The target is a beta-hydroxyacyl-(acyl-carrier-protein) dehydratase of the FabA/FabZ family, from Desulfovibrionaceae. The site combines its N-terminal segment, a loop rich in proline and aspartate, and a largely hydrophobic surface where a helix meets a strand.

Target sequence: MDLRNHIENSATTLESRDGAYTRSFCFKPDFPGFDGHFPDNPILPGVVQVLLGELSSLIGLSAEYPNKKFTLESVTRCKFLRPVKPDETLCLKFTIKAKELKYITICSLTVNGETAASYQLIFSPKADL

The binder is an antibody Fv, and its starting sequence is: VH: EVQLVQSGAEVKKPGSSVKVSCKASGGTFRRYVISWVRQAPGQGLEWMGAIYPRYGTTNYAQKFQGRVTITADESTSTAYMELSSLRSEDTAVYYCARGSLHSSPGGYWGQGTLVTVSS VL: NFMLTQPHSVSESPGKTVTISCTRSSGDLVLNGVQWYQQRPGSAPTTVIYEFINRFSGVPDRFSGSIDSSSNSASLTISGLKTEDEADYYCQSFDFSTGYYVFGGGTKLTVL

The two are predicted to dock like this:
Amino acid sequence: MDLRNHIENSATTLESRDGAYTRSFCFKPDFPGFDGHFPDNPILPGVVQVLLGELSSLIGLSAEYPNKKFTLESVTRCKFLRPVKPDETLCLKFTIKAKELKYITICSLTVNGETAASYQLIFSPKADL
Amino acid sequence: EVQLVQSGAEVKKPGSSVKVSCKASGGTFRRYVISWVRQAPGQGLEWMGAIYPRYGTTNYAQKFQGRVTITADESTSTAYMELSSLRSEDTAVYYCARGSLHSSPGGYWGQGTLVTVSS
Amino acid sequence: NFMLTQPHSVSESPGKTVTISCTRSSGDLVLNGVQWYQQRPGSAPTTVIYEFINRFSGVPDRFSGSIDSSSNSASLTISGLKTEDEADYYCQSFDFSTGYYVFGGGTKLTVL
């Protein structure tokens, strides 16, 4: 099951200001990402929270490097600090560091200013052709 | 309250088929992934396949592709696993489990169904 | 396909701490998630940890999960061991690209 379309339909436009990117999400109770997670206590899965960062980072990377395509290589420094529930506004912020052939996005997700998750995504450019 | 109740133990001959049921209660049936996991005597857990009733999709472990069929009946909140061309090495306890796409098999497990395949 | 590798067995005395490892052979463990299950003799498995570090409802604080992305591994740590913790422990991960669920081989915990 691929959640990308459902996520993009729940997201605001990616904004850029002073080298930082922001995007907000609000997932309703019928969002498939809550299915089975958990019956009487819906909580947004941590892997979905990382997917939010990946999708948004690719948009930001495409904007800054329009002649490159990117593949996510790894996730580091991953922490989940509070549950994310339906109808909460989830704010993603990230910055991009480009270093040699690595492109790193430093991501945080907040709800009402309280950190729900933080992680770093490491991208490599795809080979041309 | 979430509960998964499976059909009773079965004794089968080699070459036959078995169909195990798993009735789920609590919550909205179509909103869960139902997995089937088996455990041979003295062995570990082995995922066989899953069904996601909301989208009508199934996925089977390659080892069982062609022999296993997993179905669901939303009107009765019941999932089924049918395993065909049974052999003695298919003797195992078969579990259903209900969870999310990412945390499946899941947080809720059936009691298990012993299937014994003997000549 | 990938494998999840666990030690075959571990043992420790009551009151002590044990750590059970789970290493994924290929593909990023963090991107695919990790669960931990407990199975006492003669019983169905029960969920202990979901998504790396989160305790399932009703699981005591002495159970904790952790992840080490550099070694592509997860760990289940049980502190203050009790005789009732004697069980088999399985890690499990999901493969987003195939939709497959894979279990580790299991670890038998003996409390003596």

Binder residues are marked VH or VL and numbered sequentially along each chain; residues without a chain label belong to the target. All structures and outcomes here come from computational prediction, and none is measured in an assay. Each variant is built on, and compared with, the best design so far, called the parent sequence.

## Variant 1: VL L31K and VL G99Y

What happens when VL L31K and VL G99Y are made together? Predicted affinity increases greatly, and both enter the parent sequence. In CDR-L1, VL L31 rests against V50, L72 and V75, whereas the lysine forms a salt bridge with E54. In CDR-L3, VL G99 has no lasting contact, while the tyrosine lies against M1 and hydrogen bonds to its backbone. VH H102 also gains contact with P45 and V48. Either the charge pair or the added hold on the N-terminus could help, but their contributions are not separated here.

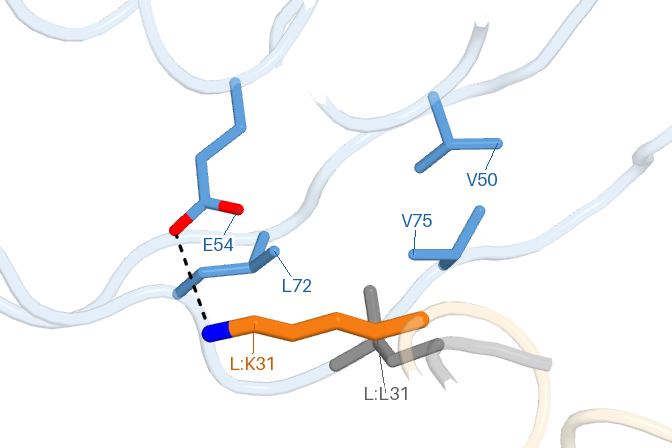
VL L31K is shown with the old side chain in gray, the new one in orange, and target residues V50, E54, L72 and V75 in blue. Only one of the repeated predictions is pictured each time, with dashes for its possible hydrogen bonds; the description keeps to bonds found in a majority of the models.

## Variant 2: VH Y55R

How does the design respond to VH Y55R? Predicted affinity decreases sharply, so the tyrosine stays. Its ring, in CDR-H2, covers M1 and P32. The arginine variant yields no reliable model of the complex, but a charged group is plausibly a poor partner for these nonpolar side chains.

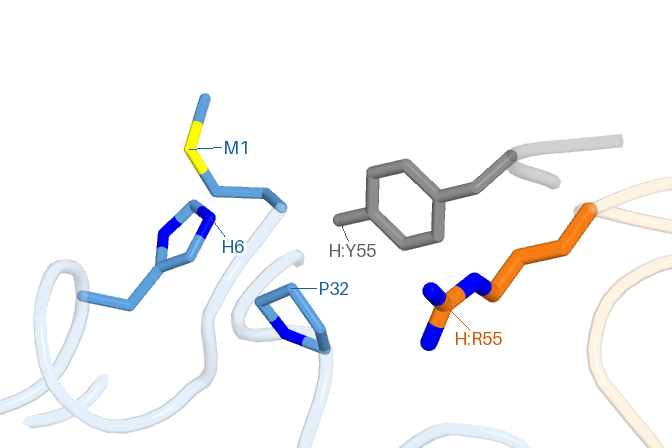
VH Y55R is shown beside target M1, H6 and P32.

## Variant 3: VH Y32F and VH Y55F

What follows from removing two hydroxyls through VH Y32F and VH Y55F? The pair is computed to be favorable and is carried forward. Both rings keep their partners: G36 and P39 for VH F32 in CDR-H1, and M1 and P32 for VH F55. Nearby, VH Y52 gains a hydrogen bond to the P32 backbone, while VH R54 loses contact with P32 and VH H102 with P45. Less polar rings may suit these proline-containing surfaces, though neither replacement can be credited alone.

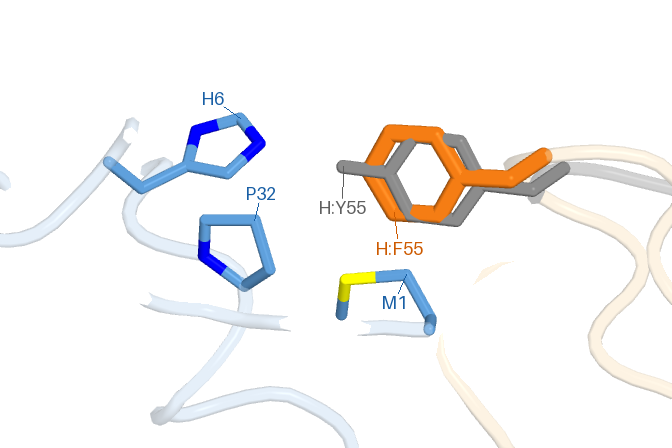
VH Y55F appears with target M1, H6 and P32.

## Variant 4: VH L101I and VL Y99V

How do the beta-branched replacements VH L101I and VL Y99V fare? Predicted affinity decreases, and neither is kept. At VH 101, in CDR-H3, both leucine and isoleucine only graze M1. Valine at VL 99 gives up most of the tyrosine's contact with M1, and VH Y52 loses its bond to P32, although VL S69 gains contact with T76. Poorer coverage of the N-terminus is a possible cause, but either replacement could be responsible.

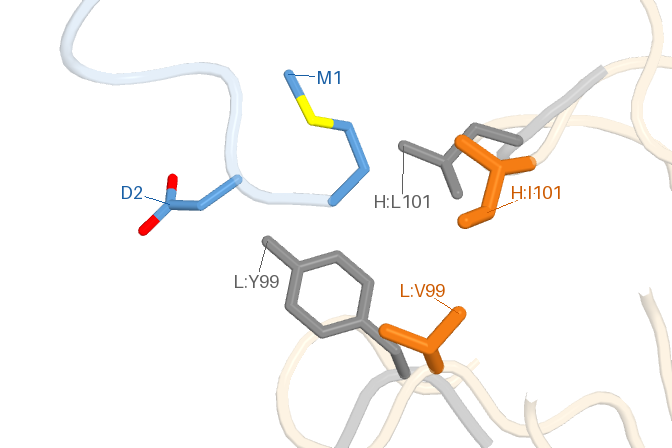
VH L101I and VL Y99V are drawn near target M1 and D2.

## Variant 5: VH S104L

What does VH S104L do in CDR-H3? Predicted affinity increases, and the leucine joins the parent sequence. Neither side chain touches the target consistently. Elsewhere, VL S69 gains contact with T76 and VH S100 loses contact with H37, changes that do not clearly explain the gain.

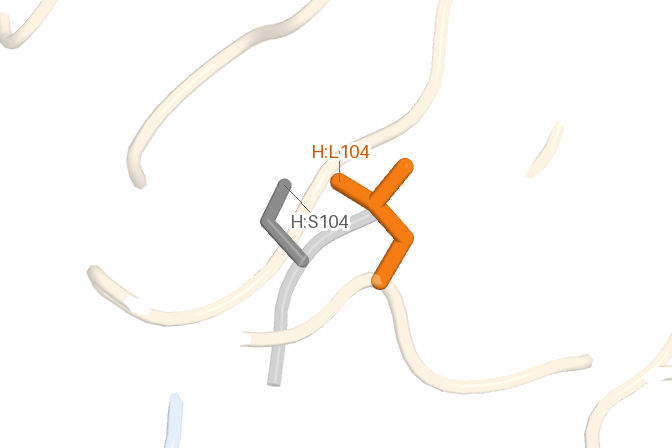
VH S104L is shown with no target residue near enough to draw.

## Variant 6: VL D28K

What comes of reversing a CDR-L1 charge with VL D28K? It is computed to be strongly unfavorable, so the aspartate remains. VL D28 sits against S74 and V75 and hydrogen bonds to the V75 backbone. Lysine trades these contacts for a salt bridge with E73, while VL V30 loses C78 and VL S69 loses T76. VL E51 also loses its bond to the V47 backbone. A new charge pair apparently cannot make up for a close fit along the strand.

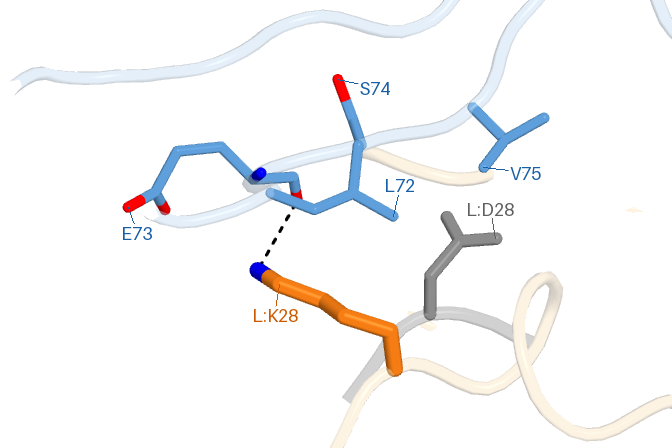
VL D28K is shown alongside target L72, E73, S74 and V75.

## Variant 7: VH P105A

Does removing a proline from CDR-H3 with VH P105A matter? The replacement is computed to be favorable and is retained. Proline leans on F38, whereas alanine only brushes G36 and F38. Farther away, VL K31 settles against E54, the VL F96 backbone hydrogen bonds to R4, and VL Y99 bonds to the L3 backbone, though VL F52 loses V47. A less constrained loop may let VL seat better.

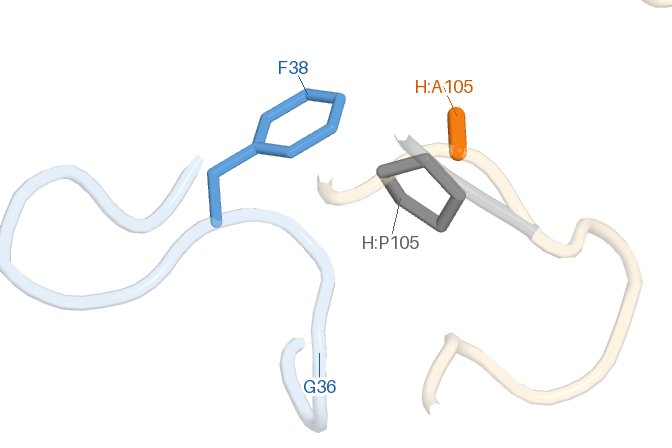
VH P105A appears next to target G36 and F38.

## Variant 8: VL K31I

What if VL K31I makes this position hydrophobic again? Predicted affinity is about the same, and the parent sequence keeps lysine. Isoleucine gives up the E54 salt bridge, but removes a positive charge near R4 and lies against V50 and L51 as well as E54 and L72. These effects seem to balance, so the salt bridge does not appear essential.

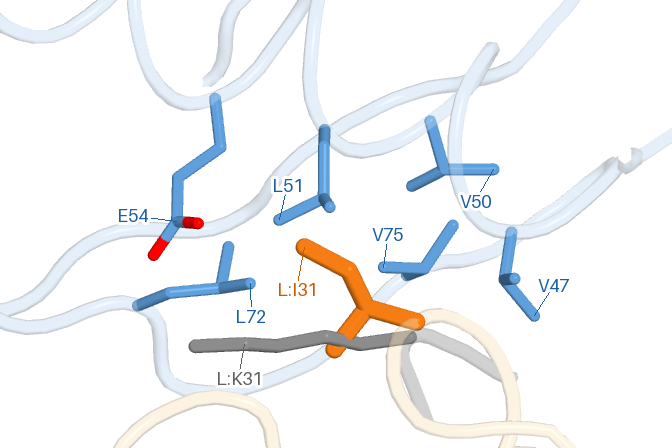
VL K31I is drawn among target V47, V50, L51, E54, L72 and V75.

## Variant 9: VH S100A

What is the effect of VH S100A in CDR-H3? It is computed to be roughly neutral, and serine stays. Both residues sit against G36, which suggests that the hydroxyl adds little.

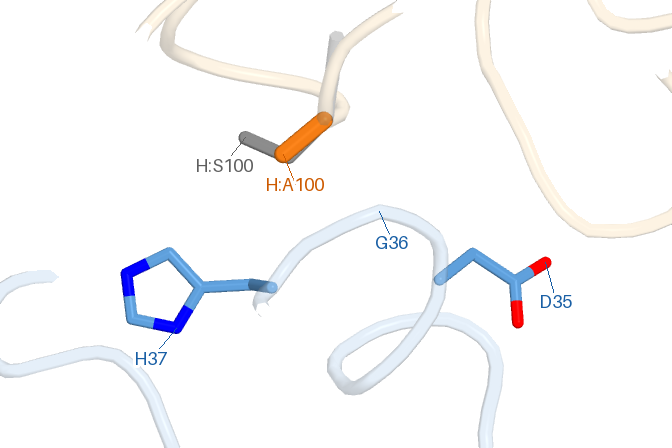
VH S100A is shown with target D35, G36 and H37.

## Variant 10: VH F55K

How does VH F55K compare with the parent sequence? Predicted affinity decreases, so phenylalanine is kept. Its ring contacts M1, H6 and P32, while lysine offers only a hydrogen bond to H6. Among other shifts, the bonds from VH Y52 to P32 and from VL F96 to R4 disappear. Together with the arginine variant, this suggests that the patch prefers an aromatic face to a flexible cation.

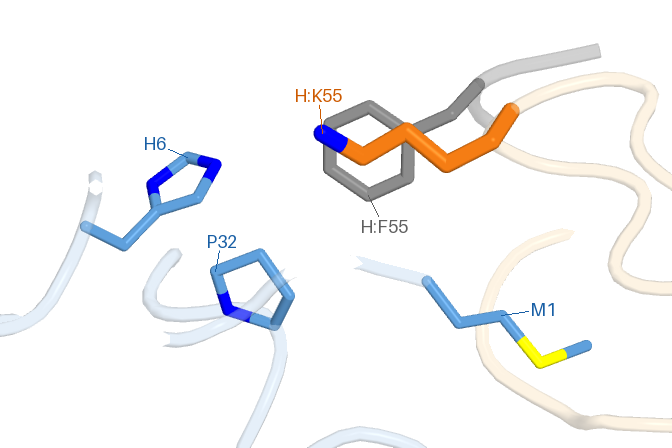
VH F55K appears beside target M1, H6 and P32.

## Variant 11: VH T57V

What changes with VH T57V in CDR-H2? Predicted affinity holds about level, and the replacement is not adopted. Threonine and the similarly shaped valine both scarcely reach M1, so polarity probably matters little at this edge of the interface.

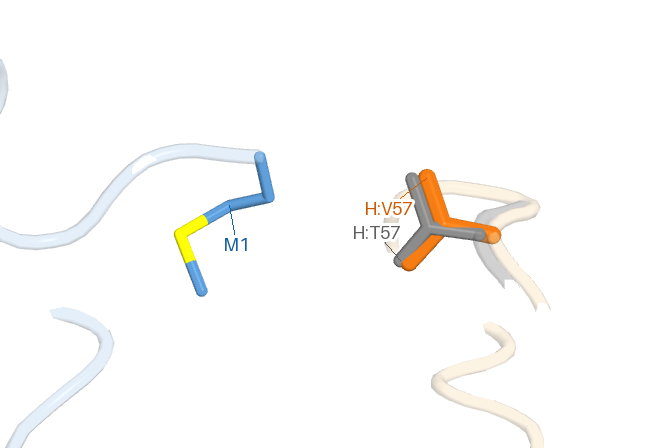
VH T57V is drawn near target M1.

## Variant 12: VH R54K and VL N32L

What results from combining VH R54K in CDR-H2 with VL N32L in CDR-L1? The combination is computed to be unfavorable and is dropped. Lysine preserves arginine's salt bridge with D35 and its bond to the D30 backbone, and either residue at VL 32 only skims V47. Elsewhere, VL E51 loses its bond to the V47 backbone and VL K31 fits less closely against E54, while VH Y52 and VL F56 gain contacts. The direct contacts do not explain the decrease or show which replacement causes it.

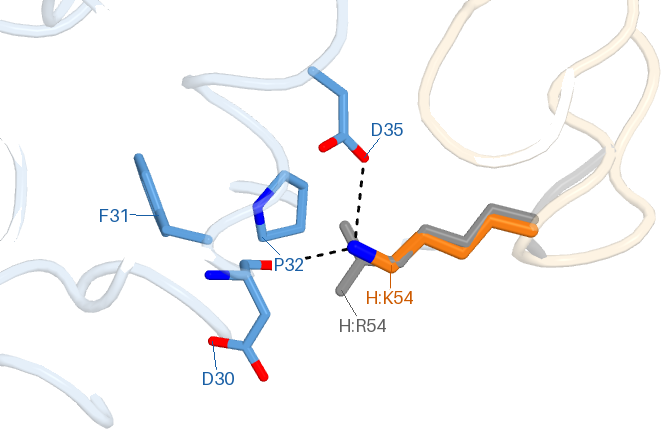
VH R54K is shown with target D30, F31, P32 and D35.

## Variant 13: VH R31Q and VL E51M

What happens when VH R31Q and VL E51M each remove a charge? There is a large decrease in predicted affinity, and the parent sequence stands. VH R31, in CDR-H1, pairs with D35 and hydrogen bonds to the P29 backbone. VL E51, in CDR-L2, bonds to H37 and the backbones of G46 and V47, at the start of a helix, where a carboxylate is often well suited. The variant cannot be placed reliably on the target, and disruption of either polar network could account for the loss.

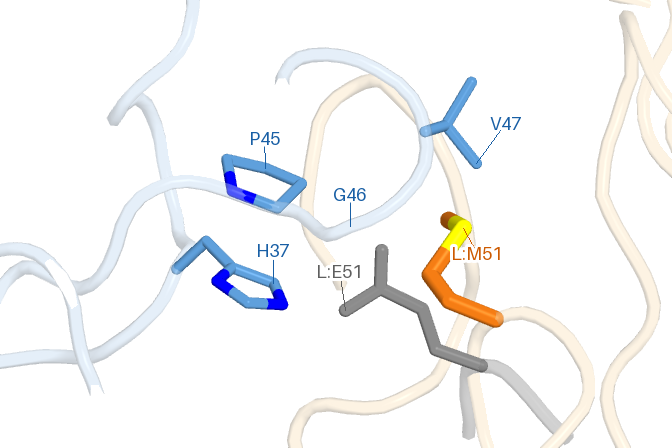
VL E51M appears with target H37, P45, G46 and V47.

## Variant 14: VL Y99K

How does VL Y99K affect the design? Predicted affinity is essentially unchanged, and tyrosine remains. Lysine loses the bond to the L3 backbone and makes only slight contact with M1, while VH S100 regains H37. Neither the ring nor its hydrogen bond seems necessary in this parent sequence.

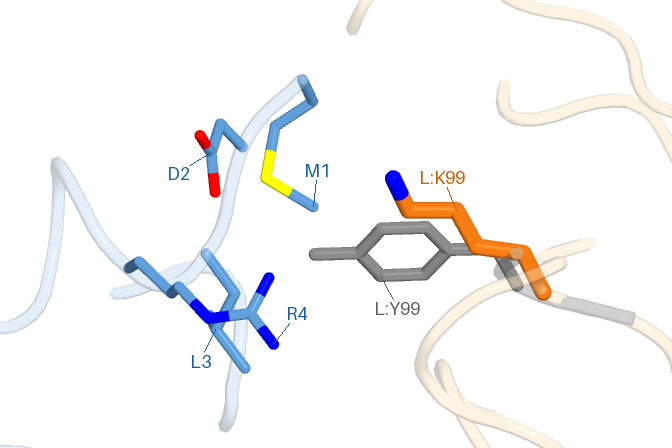
VL Y99K is drawn beside target M1, D2, L3 and R4.

## Variant 15: VL Y99R

And what about VL Y99R? It too is computed to be about neutral and is not carried forward. Arginine bonds to the backbone of M1 in place of L3. Since lysine does about as well without such a bond, the position appears tolerant of different long side chains.

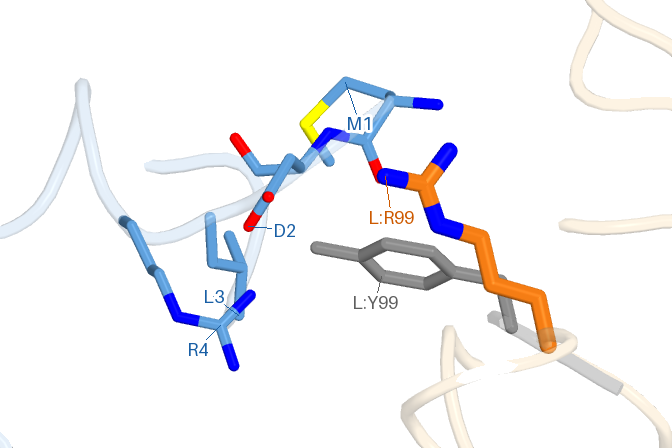
VL Y99R is shown near target M1, D2, L3 and R4.

## The final design

The best design overall is variant 7, with far higher predicted affinity than the start. It carries VH Y32F, Y55F, S104L and P105A, together with VL L31K and G99Y.

Final sequence: VH: EVQLVQSGAEVKKPGSSVKVSCKASGGTFRRFVISWVRQAPGQGLEWMGAIYPRFGTTNYAQKFQGRVTITADESTSTAYMELSSLRSEDTAVYYCARGSLHSLAGGYWGQGTLVTVSS VL: NFMLTQPHSVSESPGKTVTISCTRSSGDLVKNGVQWYQQRPGSAPTTVIYEFINRFSGVPDRFSGSIDSSSNSASLTISGLKTEDEADYYCQSFDFSTYYYVFGGGTKLTVL

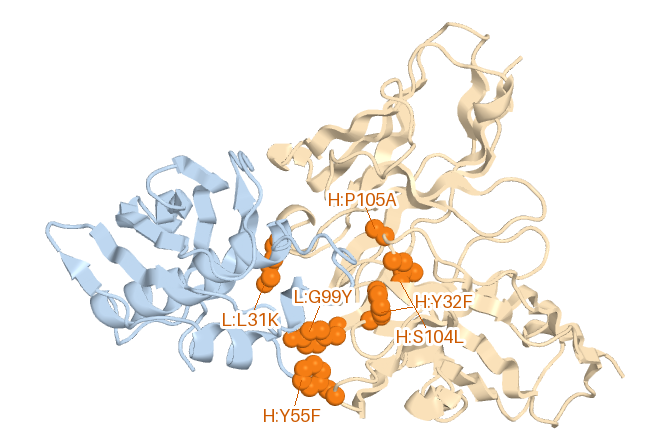
The whole final complex is shown with the target in pale blue, the binder in pale orange, and side chains that differ from the start as orange spheres.

## What this target wants from a binder

The predictions favor an interface anchored by specific polar contacts: arginines at VH 31 and VH 54 around D35, glutamate at VL 51 toward H37 and the start of the helix, and aspartate at VL 28 against the V75 backbone. Of these, only VL 28 is tested alone. They also favor aromatic rings over the target's prolines, with phenylalanine at VH 55 on P32 and, on less direct evidence, at VH 32 on P39. In CDR-H3, leucine at VH 104 and alanine at VH 105 are preferred despite little direct contact.

There is more freedom at VL 31, which accepts lysine or isoleucine, and at VL 99, which accepts tyrosine, lysine or arginine. The hydroxyls at VH 57 and VH 100 appear dispensable. The predictions argue against a positive charge at VH 55 or VL 28, against neutralizing VH R31 and VL E51 together, and against pairing VH L101I with VL Y99V or VH R54K with VL N32L.